A binder for this site had to cover exposed aromatic and aliphatic side chains while also accommodating the glutamates scattered among them. The surface, mostly helical, belongs to a DUF2059 domain-containing protein from Kaistella.

Target sequence: MSDEKVFRDCELFIFEFLCSTKSAVGNISKLASSLKDFKVNTSPVPEDQLTHKIRKLREIKGGFNFNEAILFKIGEDLSKGDLTQLDGEKLDHYFKLGQGKADLDNAVIWIYRDLFSSSEIRKLTKFYRSSAGQKLSENFPIIMLESLRSAEEIMKNLKKSE

Starting minibinder, 93 residues: GVTMELENLDSPEYEEIRSLARFLAFVMEKHVERNPRVSYEAKITRYIEDGETKFLLVVVQRSKTRRVVELFLDSKEELILVLILLILSLILF

Computed backbone of the complex, before any changes:
Amino acid sequence: MSDEKVFRDCELFIFEFLCSTKSAVGNISKLASSLKDFKVNTSPVPEDQLTHKIRKLREIKGGFNFNEAILFKIGEDLSKGDLTQLDGEKLDHYFKLGQGKADLDNAVIWIYRDLFSSSEIRKLTKFYRSSAGQKLSENFPIIMLESLRSAEEIMKNLKKSE
Amino acid sequence: GVTMELENLDSPEYEEIRSLARFLAFVMEKHVERNPRVSYEAKITRYIEDGETKFLLVVVQRSKTRRVVELFLDSKEELILVLILLILSLILF
Repeated sequence: MSDEKVFRDCELFIFEFLCSTKSAVGNISKLASSLKDFKVNTSPVPEDQLTHKIRKLREIKGGFNFNEAILFKIGEDLSKGDLTQLDGEKLDHYFKLGQGKADLDNAVIWIYRDLFSSSEIRKLTKFYRSSAGQKLSENFPIIMLESLRSAEEIMKNLKKSE
Repeated sequence: GVTMELENLDSPEYEEIRSLARFLAFVMEKHVERNPRVSYEAKITRYIEDGETKFLLVVVQRSKTRRVVELFLDSKEELILVLILLILSLILF
């Protein structure tokens, strides 16, 4: 499989997840429209203090690593027979250790550099190191789930009052 | 750790749910690696009620305490939306 096909599959994979429900189509369409204006930049980032602060913030915050999502997709494609073993090994190396990893790292750092000042990165780092920041990160999945359960109960109570 | 269990979701019609559940489990595992004081167990069950197909999502979070969330979902589309929202919340936060 060519590198071009894998890149297209990764875009389709994320898009397919986001657009897989008919009830979400209108909302996803608005999000997709705003993303079309975005231009990917994979050029080498300046190795200045802002870049170092952003890397530190991303390490402290942790969370999702898009390289690992791509590696997961490669594994799924191998198990489905959509990739040969040889092509899978080539793509795994490319995104784990090769130019794909470097390109994605650069692209994400450029996004942060475009959105945040050095002082804002410092404030975010301080927040995510704090006990409150750690507690928020740790519990965000349950916050989301309990909010959805609460909405479900509120709708049931509205139905009963009718 | 993270566990993800699927019940009565083996037919081809539910491949999208199975794929989303595998991705959610992967993303959740990365979350737990960062937040080792918590663990999660999740189960998605398809069942029939009054002749209609319905779904139950149960998530158990264990930390110093145990929290359980049960979401009853009336359609495949509602379940898919909830799974996508969870995946997005874990990616963004």

In the starting complex, the binder's first helix lay against target Glu68, Phe72 and Glu76, while its strands and second helix covered the target stretch from Glu138 to Arg149. Each round applied one or two swaps to the working design, the best variant up to that point, and was compared with it. All structures and effects on binding were computed, not measured.

## Round 1: V59L and I84F

Binder Val59, on a strand, touched target Leu145, while Ile84 in the binder's second helix had no stable partner. The variant was predicted to bind worse and was dropped. Leu59 kept the same contact, and Phe84 reached target Leu18. Extra bulk at either position may have fitted poorly, but the contacts did not explain the loss.

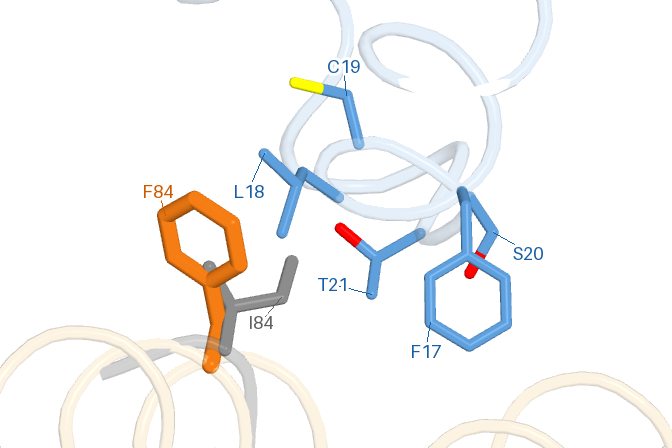
I84F near target Leu18 and Thr21, with the old side chain gray, the new one orange and target residues blue. In every panel, a dashed line is a polar contact in that particular model; the text follows the consensus of the predictions, so the two can differ.

## Round 2: H31N

His31, in the binder's first helix, only grazed target Ser137, Glu138 and Pro141. This single swap caused a large predicted loss, so histidine stayed. Asn31 also made only marginal contacts, but the binder shifted, and its Arg37 lost a salt bridge to target Glu138. The imidazole ring probably helped seat the helix despite its light contact.

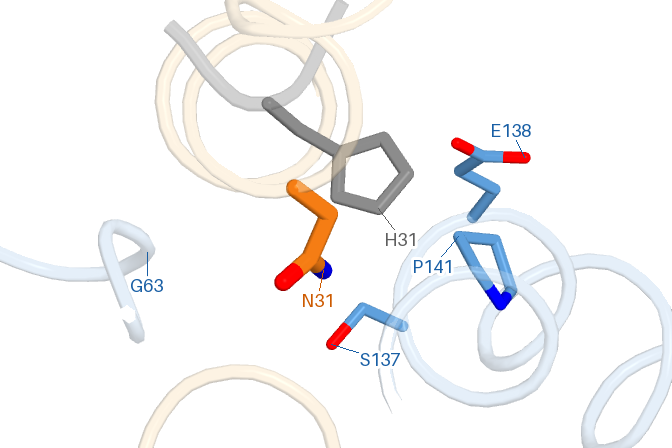
H31N beside target Gly63, Ser137, Glu138 and Pro141.

## Round 3: R37Y and L71K

Binder loop residue Arg37 paired with target Glu138, and strand residue Leu71 rested against target Leu148 and Arg149. Predicted affinity was far lower, and both swaps were discarded. The complex could not be modelled reliably, leaving the new contacts unknown. A lysine facing leucine and arginine would plausibly be unfavorable, although removing the salt bridge may also have contributed.

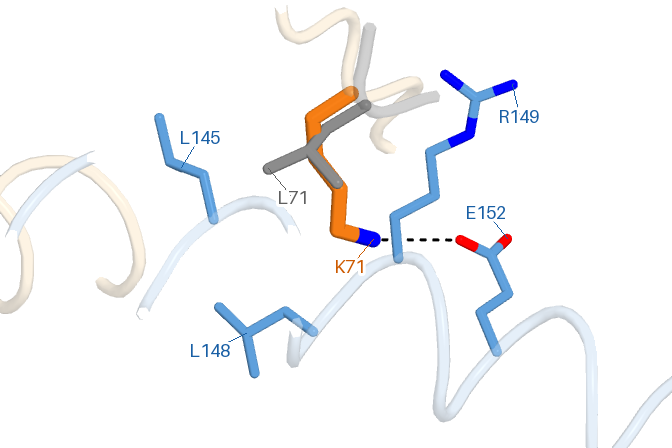
L71K with target Leu145, Leu148, Arg149 and Glu152.

## Round 4: I84V

Binder Ile84, which lacked a persistent contact, was shortened to valine. Predicted binding was essentially unchanged, and isoleucine was retained. Val84 touched target Leu18, as Phe84 had, suggesting that reaching this leucine was worth little in itself.

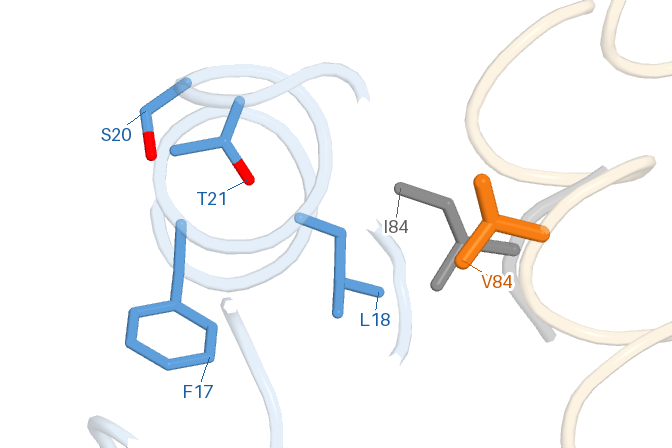
I84V near target Phe17, Leu18 and Thr21.

## Round 5: Q61R and E77S

Binder strand residue Gln61 hydrogen-bonded to target Asn139 and touched target Ile142; Glu77, in the binder's second helix, had no regular partner. The pair outperformed the working design in silico and was carried forward. Arg61 preserved the glutamine's contacts, and Ser77 remained unengaged. Adding a positive charge and removing a negative one may have suited the nearby target glutamates, though neither swap was tested alone.

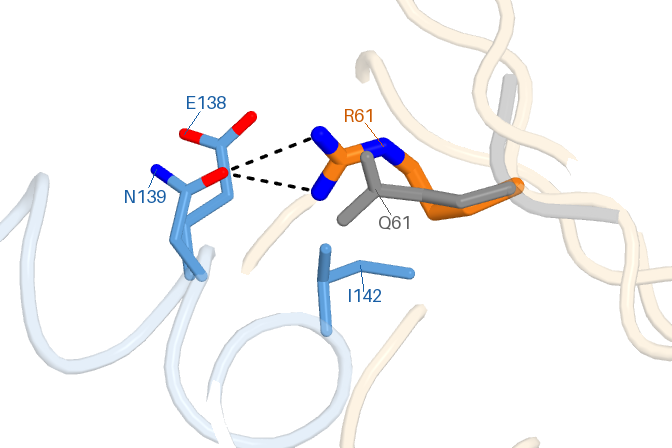
Q61R beside target Glu138, Asn139 and Ile142.

## Round 6: R22H and I91W

Arg22 in the binder's first helix formed a salt bridge with target Glu76, and Ile91 in its second helix contacted target Phe64. The result was a far poorer predicted binder and was set aside. His22 only brushed target Phe72 and Glu76, while Trp91 reached target Phe64 and Phe66. The broken ion pair, the bulk of the indole, or both could have been responsible.

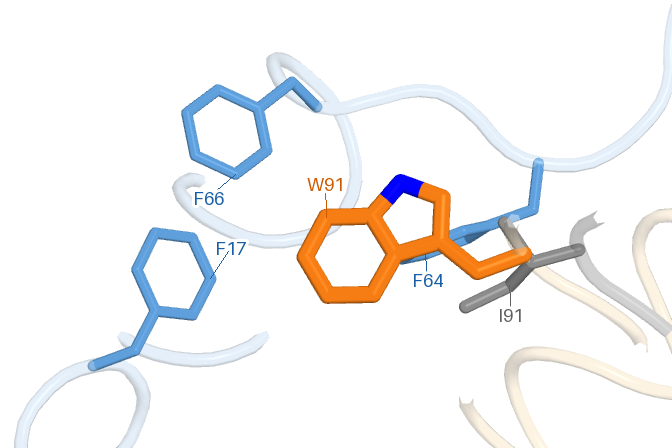
I91W near target Phe17, Phe64 and Phe66, with the old binder superimposed on the new pose.

## Round 7: L71W and E78Y

Binder Leu71 lay against target Leu148 and Arg149, whereas Glu78 in the second helix made no lasting contact. This variant underperformed by a wide margin in silico and was not kept. Both new rings hydrogen-bonded to target Glu152, but binder Val82 lost target Leu148, and binder Arg34 left target Gly62 and Gly63. The larger side chains may have made their contacts at the expense of the fit elsewhere.

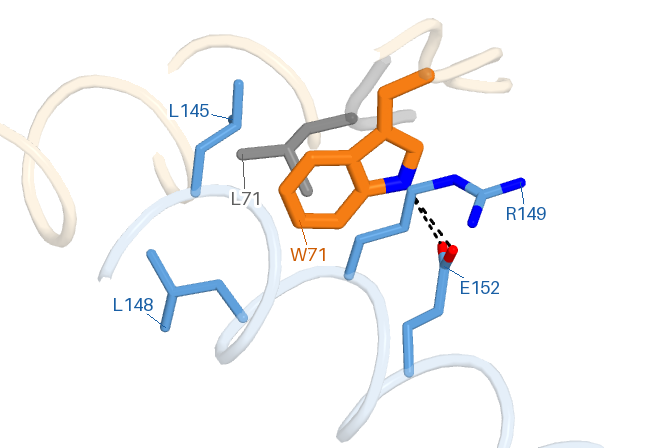
L71W with target Leu145, Leu148, Arg149 and Glu152.

## Round 8: F23V and S75W

Phe23, in the binder's first helix, nestled among target Phe64, Ala69 and Phe72; binder loop residue Ser75 had no consistent partner. Predicted affinity was lower, and the working design stood. Val23 retained only target Phe72, and Trp75 found no stable contact. Valine was probably too small to span the hydrophobic patch, although a cost from the tryptophan could not be excluded.

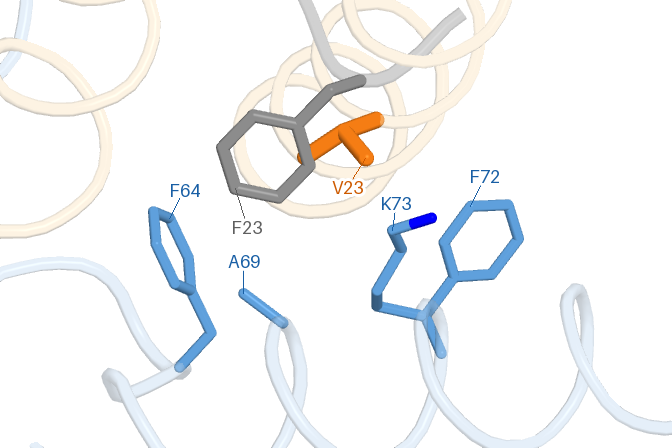
F23V facing target Phe64, Ala69 and Phe72.

## Round 9: F26H and R61K

Binder Phe26, a helical turn from Phe23, touched target Phe64, Glu68 and Phe72, while binder Arg61 engaged target Asn139 and Ile142. The swaps produced a predicted loss and were rejected. His26 stayed against the aromatic rings but lost target Glu68. Binder Lys61 kept the arginine's contacts and added a salt bridge to target Glu138. The more polar ring at position 26 therefore seemed the likelier cause.

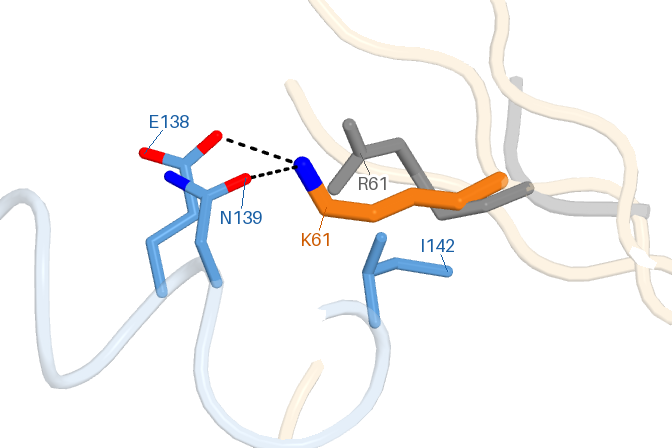
R61K beside target Glu138, Asn139 and Ile142.

## Round 10: E16Y and E78L

Glu16, in the binder's first helix, touched target Phe15, and binder Glu78 had no settled contact. The variant performed about equally in silico and was not adopted. Neither Tyr16 nor Leu78 engaged the target consistently, which suggested that both positions were peripheral.

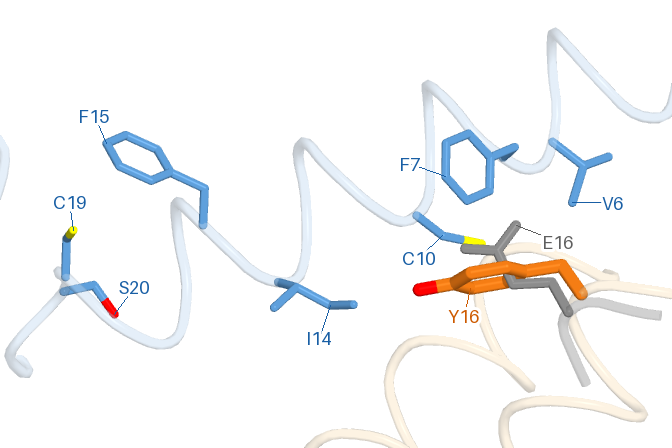
E16Y near target Ile14, Phe15 and Cys19.

## Round 11: F93A

The binder's C-terminal Phe93 leaned on target Phe140 and made a backbone hydrogen bond to target Ser137. The alanine variant was predicted to bind better and became the working design. Ala93 kept those contacts, touched target Pro141 and gained a backbone hydrogen bond to target Lys61. Removing the ring apparently let the chain end settle closer to the target.

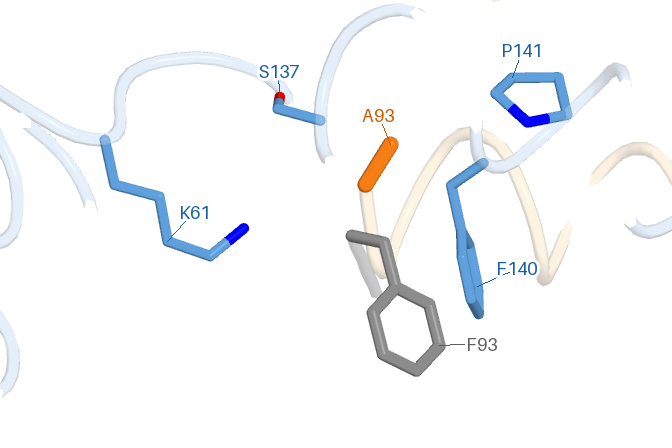
F93A among target Lys61, Ser137, Phe140 and Pro141.

## Round 12: N35F and L86F

Binder loop residue Asn35 contacted target Glu138, and Leu86 in the second helix contacted target Leu145. Together the swaps gave a predicted gain, and both were kept. Phe35 lay across target Ser137 and Glu138, while Phe86 spanned target Pro141 and Leu145. Binder Arg34 also gained a hydrogen bond to target Ser137. Broader coverage of this target helix probably helped, but the share of each ring was unresolved.

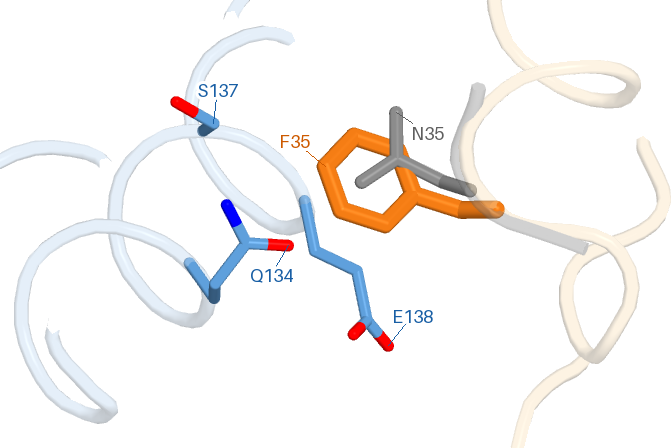
N35F beside target Gln134, Ser137 and Glu138.

## Round 13: F23I and V27I

In the binder's first helix, Phe23 touched target Phe64 and Phe72, and Val27 also met target Phe64. The double isoleucine variant was a poorer predicted binder and was dropped. Ile23 reached only target Phe72, and Ile27 merely skimmed target Ala69. Neither held target Phe64, suggesting that hydrophobicity without the matching shape was insufficient.

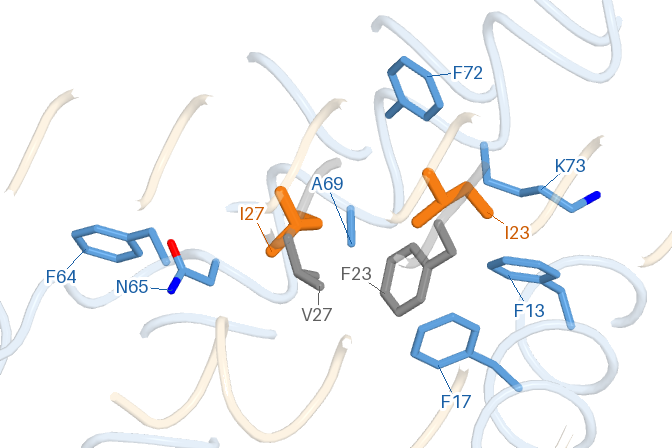
F23I and V27I facing target Phe64, Ala69 and Phe72.

## Round 14: R61K

Binder Arg61, which hydrogen-bonded to target Asn139 and touched target Ile142, was now swapped alone. Predicted affinity was about the same, and arginine remained. Lysine again kept those contacts and added a salt bridge to target Glu138, with no evident benefit. Either cation seemed acceptable, which pointed further to F26H as the liability in round 9.

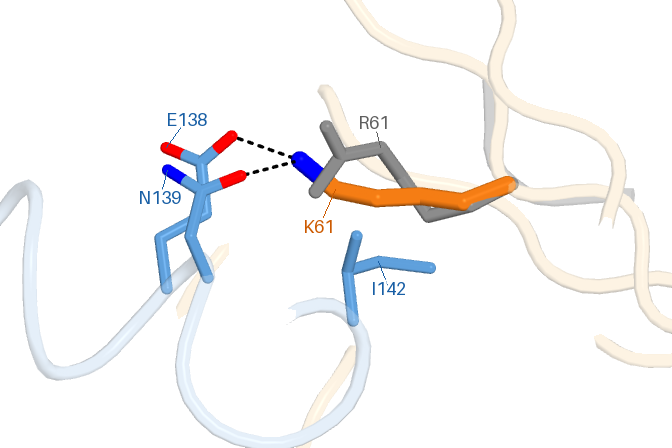
R61K with target Glu138, Asn139 and Ile142.

## Round 15: F23V and V59K

Binder Phe23 bridged target Phe64 and Phe72, and binder Val59 sat against target Leu145. The variant was predicted to bind far worse and was discarded. Val23 again lost target Phe64, while Lys59 lay against target Ile142 and Leu145. An unpaired charge on this nonpolar surface may explain why the loss exceeded that of round 8, although the working design had also changed.

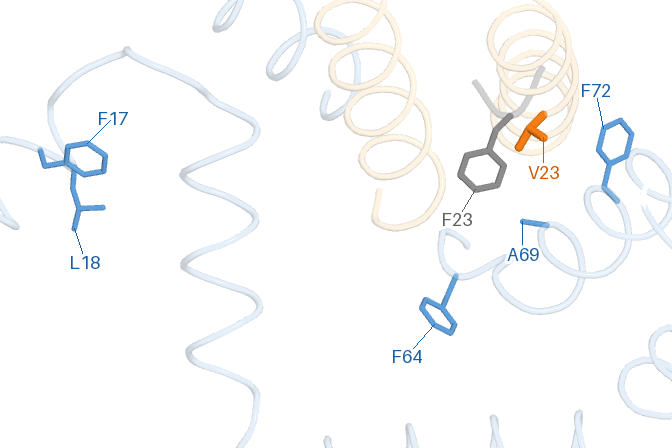
F23V near target Phe64, Ala69 and Phe72.

## Round 16: I80Q

Ile80, in the binder's second helix, had no sustained contact with the target. The swap was neutral in silico and was not carried forward. Gln80 was similarly unengaged, consistent with a position outside the interface.

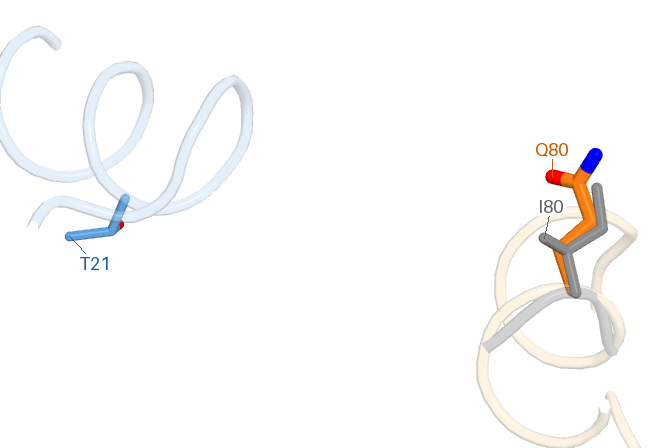
I80Q with target Thr21.

## Round 17: R37S and S77E

Binder Arg37 formed a salt bridge with target Glu138, while binder Ser77 had no stable partner. Predicted binding hardly changed, so the working design was retained. Ser37 gave up the bridge, and Glu77 touched target Thr21. Unless the swaps offset each other, the bridge was dispensable, which would implicate L71K in round 3. By the same reasoning, Q61R was the likelier contributor in round 5.

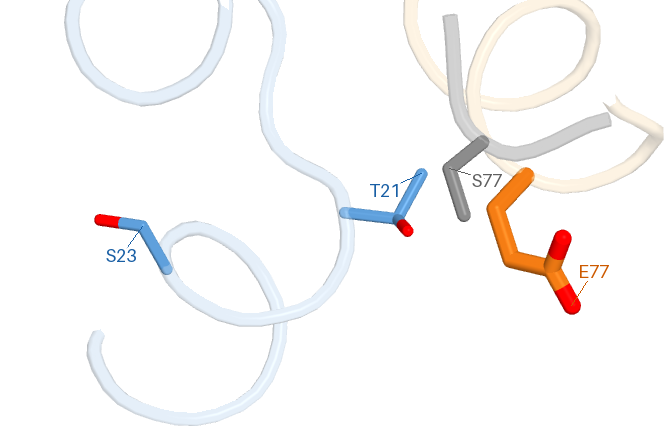
S77E near target Thr21 and Ser23.

## The final design

The best design of the series came from round 12 and carried N35F, Q61R, E77S, L86F and F93A. It was predicted to bind far better than the starting design, and its interface was modelled with confidence.

Final sequence: GVTMELENLDSPEYEEIRSLARFLAFVMEKHVERFPRVSYEAKITRYIEDGETKFLLVVVRRSKTRRVVELFLDSKSELILVLILFILSLILA

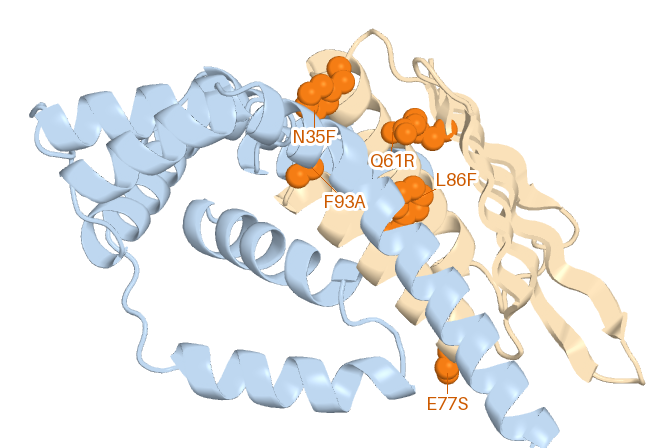
The final complex, with the target pale blue, the binder pale orange and side chains that differ from the start as orange spheres.

## What the predictions favored

The predictions favored closely fitted nonpolar side chains on two target patches. Against target Phe64 and Phe72, they preferred phenylalanine at binder positions 23 and 26, supported by Val27 and Ile91. Along the target helix from Pro141 to Leu148, the preferred binder combined compact aliphatic residues at 59 and 71 with phenylalanine at 86. Near target Ser137 and Glu138, it had histidine at 31, phenylalanine at 35 and a small residue at 93 whose backbone could form hydrogen bonds. Of these preferences, only those at 31 and 93 rested on single swaps.

Around the patches, the favored binder presented cations: arginine or lysine at 61 by target Asn139, Arg22 opposite target Glu76, and the untested Arg67 opposite target Glu146. Binder positions 16, 37, 77, 78, 80 and 84 each tolerated at least one swap. The changes to avoid, mostly inferred from paired swaps, were smaller or more polar residues at 23 and 26, asparagine at 31, histidine at 22, lysine at 59 or 71, and tryptophan at 71 or 91.